# Side-chain substitutions in a minibinder against a bacterial DNA glycosylase

The target is a putative bacterial 3-methyladenine DNA glycosylase.

Target sequence: MARLPRSFFARESVVLAPDLIGTRLVHRLADGTRLSGIIVEVEAYIGSEDRASHAFGGRRTARNEAMYAKAGTSYVYFTYGMHFCMNIVCAEEGVPQAVLLRALEPDTDSLETMRKNRGVESVRLLCAGPGRLCQALGIDRRLNGVDLCTSDELWLERAEAGQRKSERSRRVGIDSAGAWAKRLLRWTERGNVYISKPPDGMRLVSGNRNGSKNRKPA

Starting minibinder: EEEVTEEELKEILFEIFEEDNVDWIDPEEFNLERAVKTRAKYFSNFEGIEVTLEDLRNPDKLAELVEEIKKKAPDQSDFFEKLYKKVKKRR

Backbone model:
Amino acid sequence: MARLPRSFFARESVVLAPDLIGTRLVHRLADGTRLSGIIVEVEAYIGSEDRASHAFGGRRTARNEAMYAKAGTSYVYFTYGMHFCMNIVCAEEGVPQAVLLRALEPDTDSLETMRKNRGVESVRLLCAGPGRLCQALGIDRRLNGVDLCTSDELWLERAEAGQRKSERSRRVGIDSAGAWAKRLLRWTERGNVYISKPPDGMRLVSGNRNGSKNRKPA
Amino acid sequence: EEEVTEEELKEILFEIFEEDNVDWIDPEEFNLERAVKTRAKYFSNFEGIEVTLEDLRNPDKLAELVEEIKKKAPDQSDFFEKLYKKVKKRR
């Protein structure tokens, strides 16, 4: 088993985040079914000073308690009244840094189950978003606070050898975080079509249109 | 008070998503009934709160739901307060 060790996770979020690109997230269901995908988009949250973080100002609540756990702990929460998001806790225990998973490239063997979980046929629509990937993989609050280094249910693996290049951009949906919204704390795999949102300032290659003042949906 | 329609509720949800720069939820994919089922399942299973489509469409019921959420699941209250303000405005 090529499970990632705690030393992989026990680093600052800005160091861990790019290294997560190209690793495999695995959820083994109670019936033995394996659901998995390659991480292709992440965001770093850098602790109590980060105005975008759930732990801003040292905030510690029942919701975000997992952020203060040891590196390699999952932090799964329900948001917008409609979907789950999953983070990987990192850095030292008691230091609330985490990396949010925003998109996966689905593994072929998981497609049938992911389509059932998501209610869509298009592979691109399965895991291209933090809520989408959690729904596709069957990740919910039961998987909050899981030790990714020892769990029989949820873990990360090294994937196929070879470098996966990533690029940085601004985090999504945190405009209210002031200057923190401008920090380049999101990583996407270069050229990967399974990302949820292109890097800032980029247009999608051909077929992407700005026909109005509003953004064009993907 | 008068309920908002399902179409109005969808519009309100996408106003909130746009304000918060949540752009990975595609309006063409969005299914309100499924979204409400997901909400109901979460709140029943993890918070002991019942949530129905009628609760979200009716301003008086939504106000009561917001108060229950503030008490039992305060980490979920901000979204529902935003929702209440917009539903109340539309009536």

All structures and binding effects described here are computed, and none has been measured experimentally.

## The binder's loop and first two helices

The first candidate is Trp24→Arg/Glu29→Trp/Phe46→Glu/Glu47→Asp. In the binder's loop, Trp24 rests against target His83, Gly129 and Pro130 and makes a backbone hydrogen bond to Arg132, while Glu29 forms salt bridges with target Arg118 and Arg132. In helix 2, Phe46 lies against target Arg141 and Glu47 pairs with its charge. The predicted interaction suffers, and the starting sequence remains the working design. No reliable bound arrangement emerges, so lost aromatic packing and charge pairing are only plausible causes.

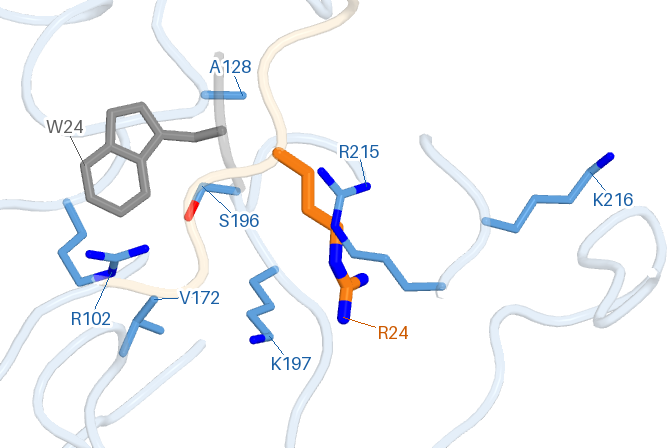
Trp24→Arg overlaid on the earlier pose near target Ala128, Val172 and Lys197, with the old side chain gray, the new one orange and target residues blue. Only one of the repeated predictions is pictured each time, with dashes for its possible hydrogen bonds; some don't hold up in repeat predictions, and the text doesn't count them.

Phe17→Tyr/Ala35→Gly alters a helix 1 ring that leans on target Met82 and a helix 2 residue that grazes it. After these substitutions, the predicted affinity is higher, and both are carried forward. Tyr17 only brushes target Tyr80 and Met82, and Gly35 makes no lasting contact, so the contacts do not explain the gain.

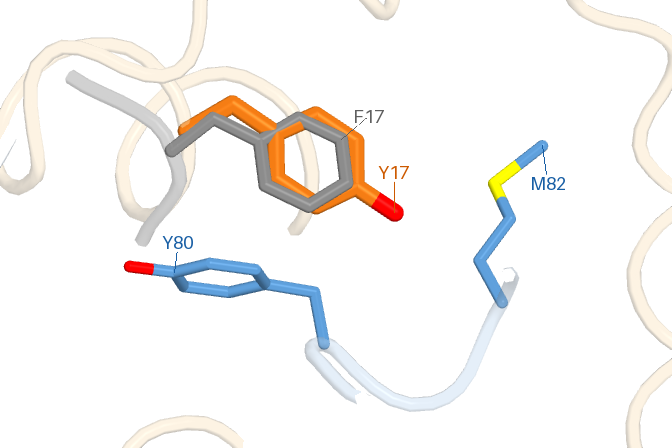
Phe17→Tyr beside target Tyr80 and Met82.

Tyr17→Phe/Phe46→Met changes that lightly engaged tyrosine and the ring against target Arg141. Modelled engagement of the target wanes sharply, and the pair is discarded. The binder cannot be placed with confidence; the missing hydroxyl, the missing ring or both may be responsible.

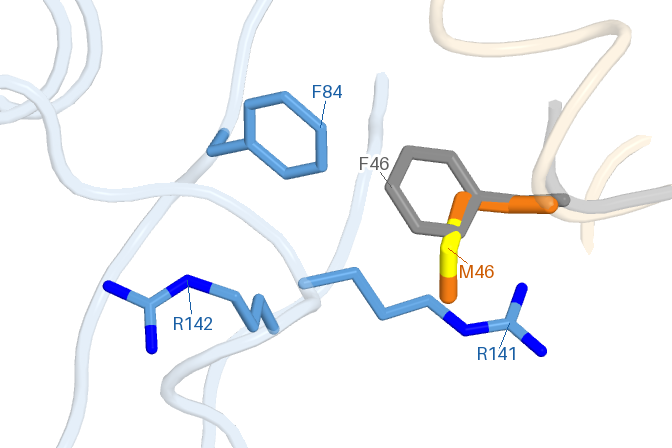
Phe46→Met overlaid on the earlier pose near target Phe84, Arg141 and Arg142.

Phe14→Met replaces a helix 1 residue with no persistent target contact. The variant shows essentially unchanged predicted binding and is not adopted. Methionine also stays clear of the target, which probably accounts for the tolerance.

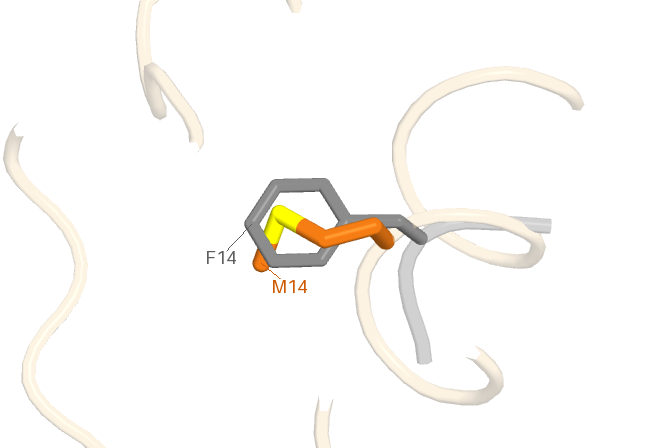
Phe14→Met, with no target residue near enough to draw.

## Contacts around target Arg63, Phe78 and Arg141

Asp75→Tyr, in helix 5, replaces a residue that sits against target Arg63 and forms a salt bridge with it. Computed affinity declines from that of the working design, so aspartate stays. The new contacts are uncertain, but a bulky neutral ring cannot supply the charge that presumably suits this site.

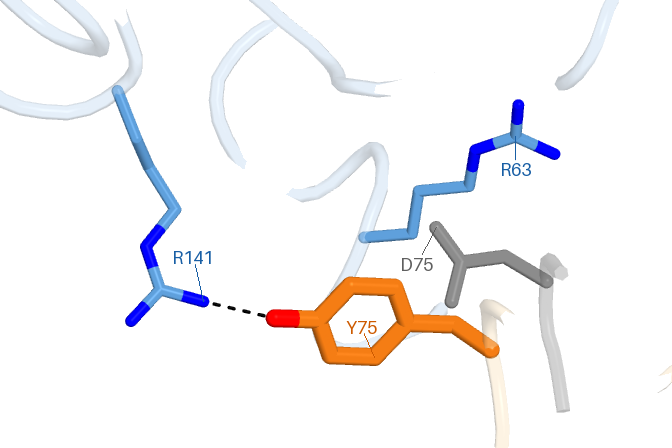
Asp75→Tyr with target Arg63 and Arg141.

In helix 2, Thr38→Tyr/Phe46→Gln enlarges a residue that skims target Met82 and replaces the ring against target Arg141. Introduced into the binder, the pair compromises predicted affinity and is dropped. Without a dependable model of the complex, crowding at position 38 and lost packing at position 46 both remain possible explanations.

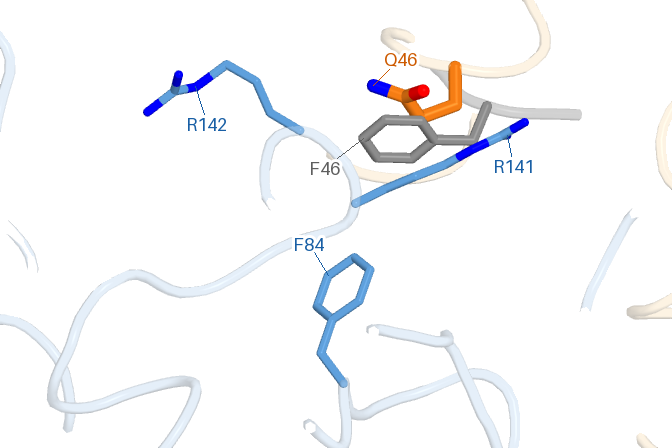
Phe46→Gln with target Phe84, Arg141 and Arg142.

The next candidate is Trp24→Ser/Arg39→Tyr/Tyr42→Lys/Pro74→Glu. In the working design, Trp24 touches target Tyr80, His83, Gly129, Pro130 and Arg132, and Arg39 hydrogen-bonds to the backbone of target Gly81. Tyr42 lies against target Phe78 and Phe84 and hydrogen-bonds to Arg141, while Pro74 just reaches target Arg63. The modelled interaction suffers greatly, and none of the substitutions is kept. No trustworthy pose results. Removing two well-packed aromatic residues is a likely cause, although the individual effects cannot be separated.

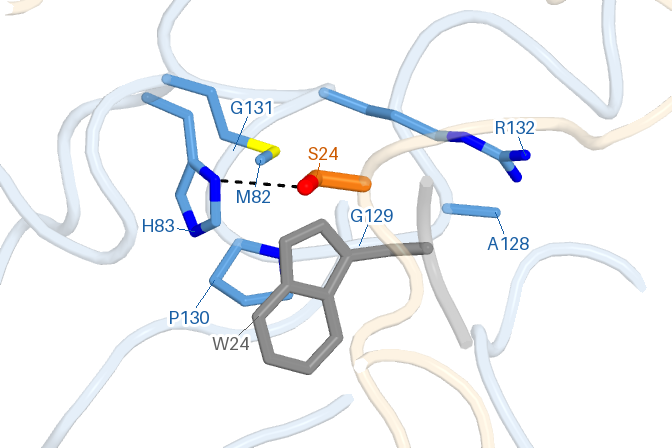
Trp24→Ser with target His83, Gly129, Pro130 and Arg132.

Tyr17→Trp/Ile25→Trp/Thr38→Leu/Tyr42→Ile again alters the binder's Tyr42, along with Ile25, which rests on target His83, and Tyr17 and Thr38, both at the edge of target Met82. After these substitutions, the expected affinity is far lower, and the working design stands. The bound geometry is unresolved; the tryptophans may be too large, or isoleucine may cover the target's phenylalanines poorly.

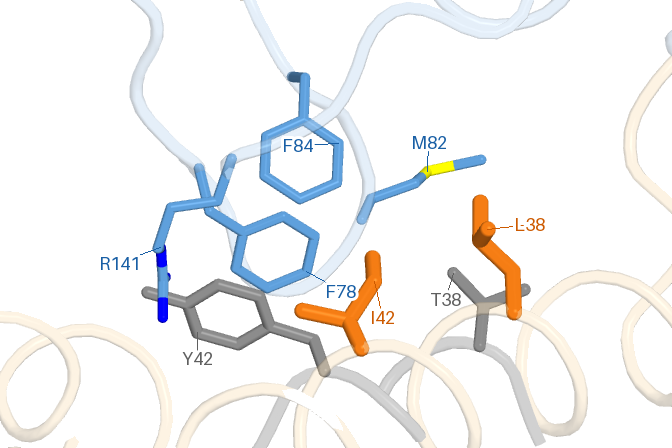
Tyr42→Ile/Thr38→Leu with target Phe78, Met82, Phe84 and Arg141.

Tyr42→Met isolates the residue that spans target Phe78, Phe84 and Arg141. Predicted engagement falls steeply, and tyrosine is retained. Although the variant has no reliable pose, the result suggests that hydrophobicity alone is insufficient here and that the flat ring, its hydroxyl or both are needed.

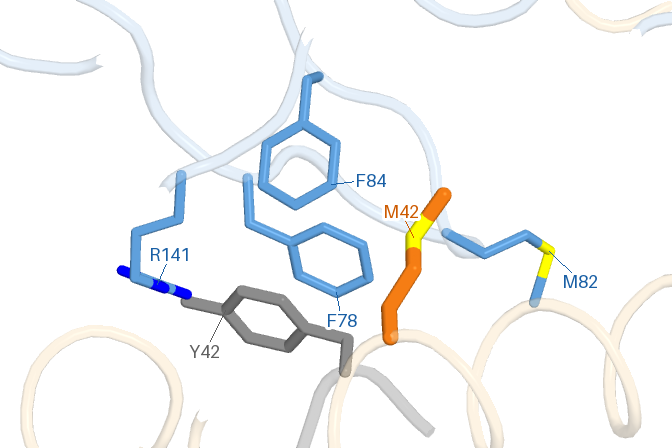
Tyr42→Met with target Phe78, Met82, Phe84 and Arg141.

## The target's Tyr80–Met82 segment and its flanks

Arg39→Met replaces the helix 2 residue that lies against target Gly81 and hydrogen-bonds to its backbone. The variant shows greatly improved predicted binding and becomes the working design. Met39 fits against target Gly81 and Met82. Elsewhere, binder Leu13 now meets target Met82, binder Tyr17 hydrogen-bonds to the backbone of target Tyr80, and binder Trp24 reaches target Gly131. A flexible, uncharged side chain probably suits this largely nonpolar patch better than arginine, which is costly to bury, and may let neighbouring residues settle closer.

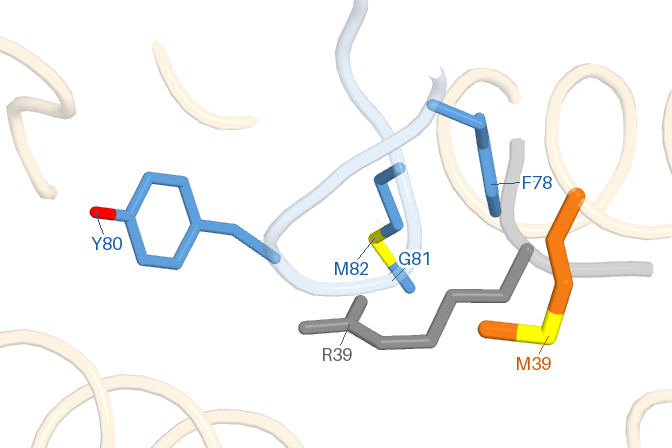
Arg39→Met with target Phe78, Tyr80, Gly81 and Met82.

Asn21→Lys/Ile25→Val/Lys41→Glu/Phe46→Tyr spans the loop and helix 2. Asn21 grazes target Val172, Gly173 and Arg215, and Ile25 rests on target His83. Lys41 has no stable partner on the target, and Phe46 lies against target Arg141 and Arg142. Computed affinity improves on the working design, and all four substitutions are carried forward. Lys21 forms a salt bridge with target Asp175 and touches Lys216, Val25 keeps the contact with target His83, and Glu41 remains unengaged. Tyr46 stays against target Arg141 and adds a hydrogen bond to the Arg142 backbone. Either new polar contact could contribute, but neither is tested alone.

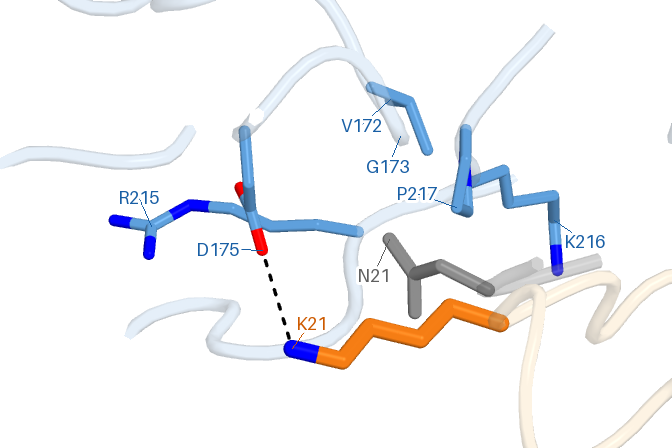
Asn21→Lys with target Val172, Gly173, Asp175, Arg215 and Lys216.

Phe43→Trp enlarges a helix 2 ring seated against target Phe78. Once introduced, it compromises predicted affinity and is set aside. Trp43 scarcely reaches that residue, and helix 5 loses the Asp75 salt bridge to target Arg63, the Gln76 hydrogen bond to the target's Phe78 backbone, and the Phe80 contact with target Gly81. The larger indole appears to displace the neighbouring helix.

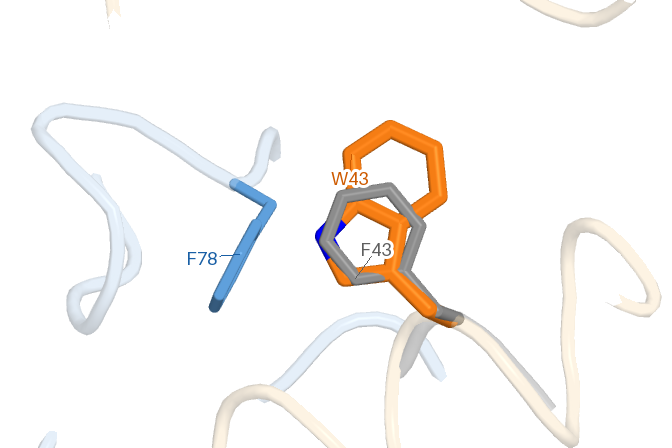
Phe43→Trp beside target Phe78.

## Polar groups across the interface

Arg34→Lys changes a helix 2 residue that hydrogen-bonds to the backbone of target Asn117. The predicted interaction is essentially unaffected, and arginine stays. Lysine makes the same bond, suggesting that either long, basic side chain serves.

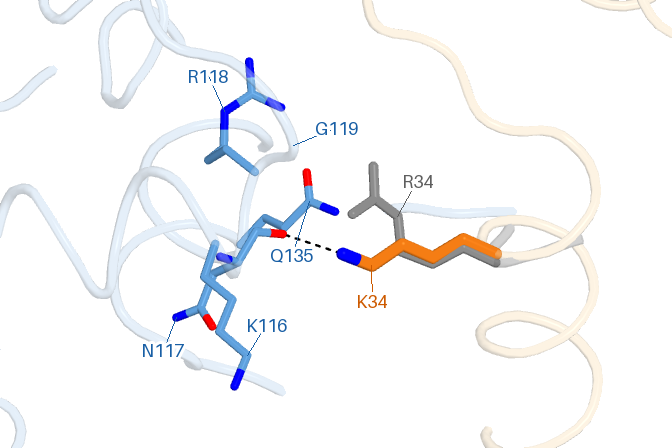
Arg34→Lys with target Lys116, Asn117 and Arg118.

Lys21→Asp reverses the charge of the loop residue that pairs with target Asp175 and touches Lys216. After the substitution, the expected affinity is about the same, and lysine is retained. Asp21 instead forms a salt bridge with target Lys197 and meets Asn214, while binder Asp75 gains packing against target Thr61. The target offers partners of both signs near position 21, so one ion pair probably compensates for the other.

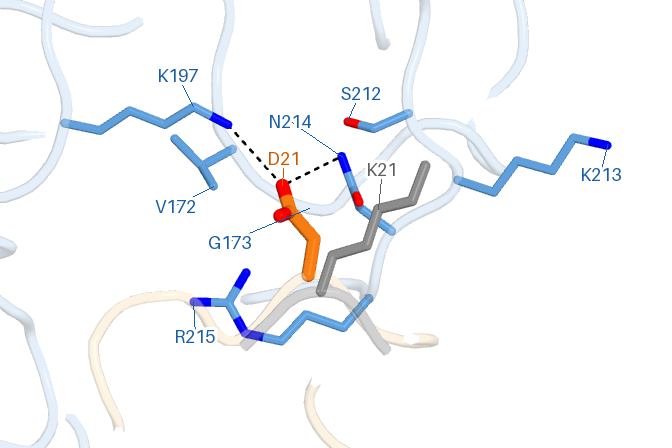
Lys21→Asp with target Lys197, Asn214 and Arg215.

Tyr17→Phe/Tyr42→Phe removes two hydroxyls. In the working design, Tyr17 hydrogen-bonds to the backbone of target Tyr80, and Tyr42 nestles against target Phe78, Phe84 and Arg141. Modelled engagement wanes sharply, and the pair is rejected. Phe42 keeps the same neighbours, whereas Phe17 touches target Tyr80 without the hydrogen bond. Binder Asp20 gains contact with target Tyr80, but binder Trp24 loses target Tyr80 and His83, and binder Phe43 loses target Phe78. This pattern suggests that the Tyr17 hydroxyl helps align the interface, although a contribution from position 42 cannot be excluded.

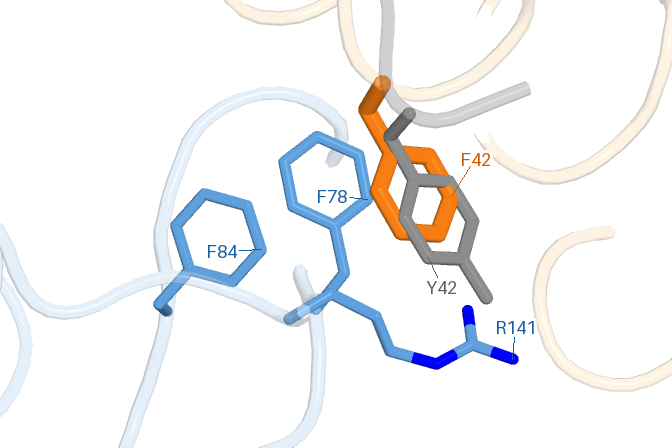
Tyr42→Phe with target Phe78, Phe84 and Arg141.

## The interface as a whole

The best design overall carries Phe17→Tyr/Asn21→Lys/Ile25→Val/Ala35→Gly/Arg39→Met/Lys41→Glu/Phe46→Tyr. Its interface is confidently modelled, and its predicted binding is far better than that of the starting design.

Final sequence: EEEVTEEELKEILFEIYEEDKVDWVDPEEFNLERGVKTMAEYFSNYEGIEVTLEDLRNPDKLAELVEEIKKKAPDQSDFFEKLYKKVKKRR

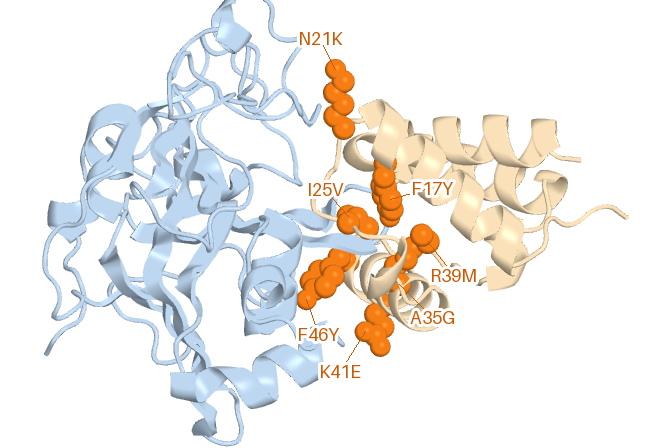
The final complex, with the target pale blue, the binder pale orange and side chains that differ from the start as orange spheres.

The predictions favour a binder that surrounds the target's Phe78–Phe84 stretch with nonpolar and aromatic side chains. The clearest evidence supports methionine at binder position 39, against target Gly81 and Met82, and tyrosine at 42, against target Phe78, Phe84 and Arg141. Combined substitutions give less direct support to the binder's Trp24 for broad packing, and to its Tyr17 and Tyr46 for hydrogen bonds to the target backbone.

Around this centre, the models favour aspartate at binder position 75 opposite target Arg63, and retain Glu29 opposite target Arg118 and Arg132. Binder position 21 accepts lysine or aspartate, 34 accepts arginine or lysine, and 14 tolerates methionine. The predictions argue against replacing the binder's Tyr42 with a nonaromatic residue, removing the hydroxyls at 17 and 42 together, enlarging Phe43 to tryptophan, or trading the charge at 75 for a bulky ring. Every candidate lacking a ring at 24 or 46 also fares worse, though always alongside other substitutions.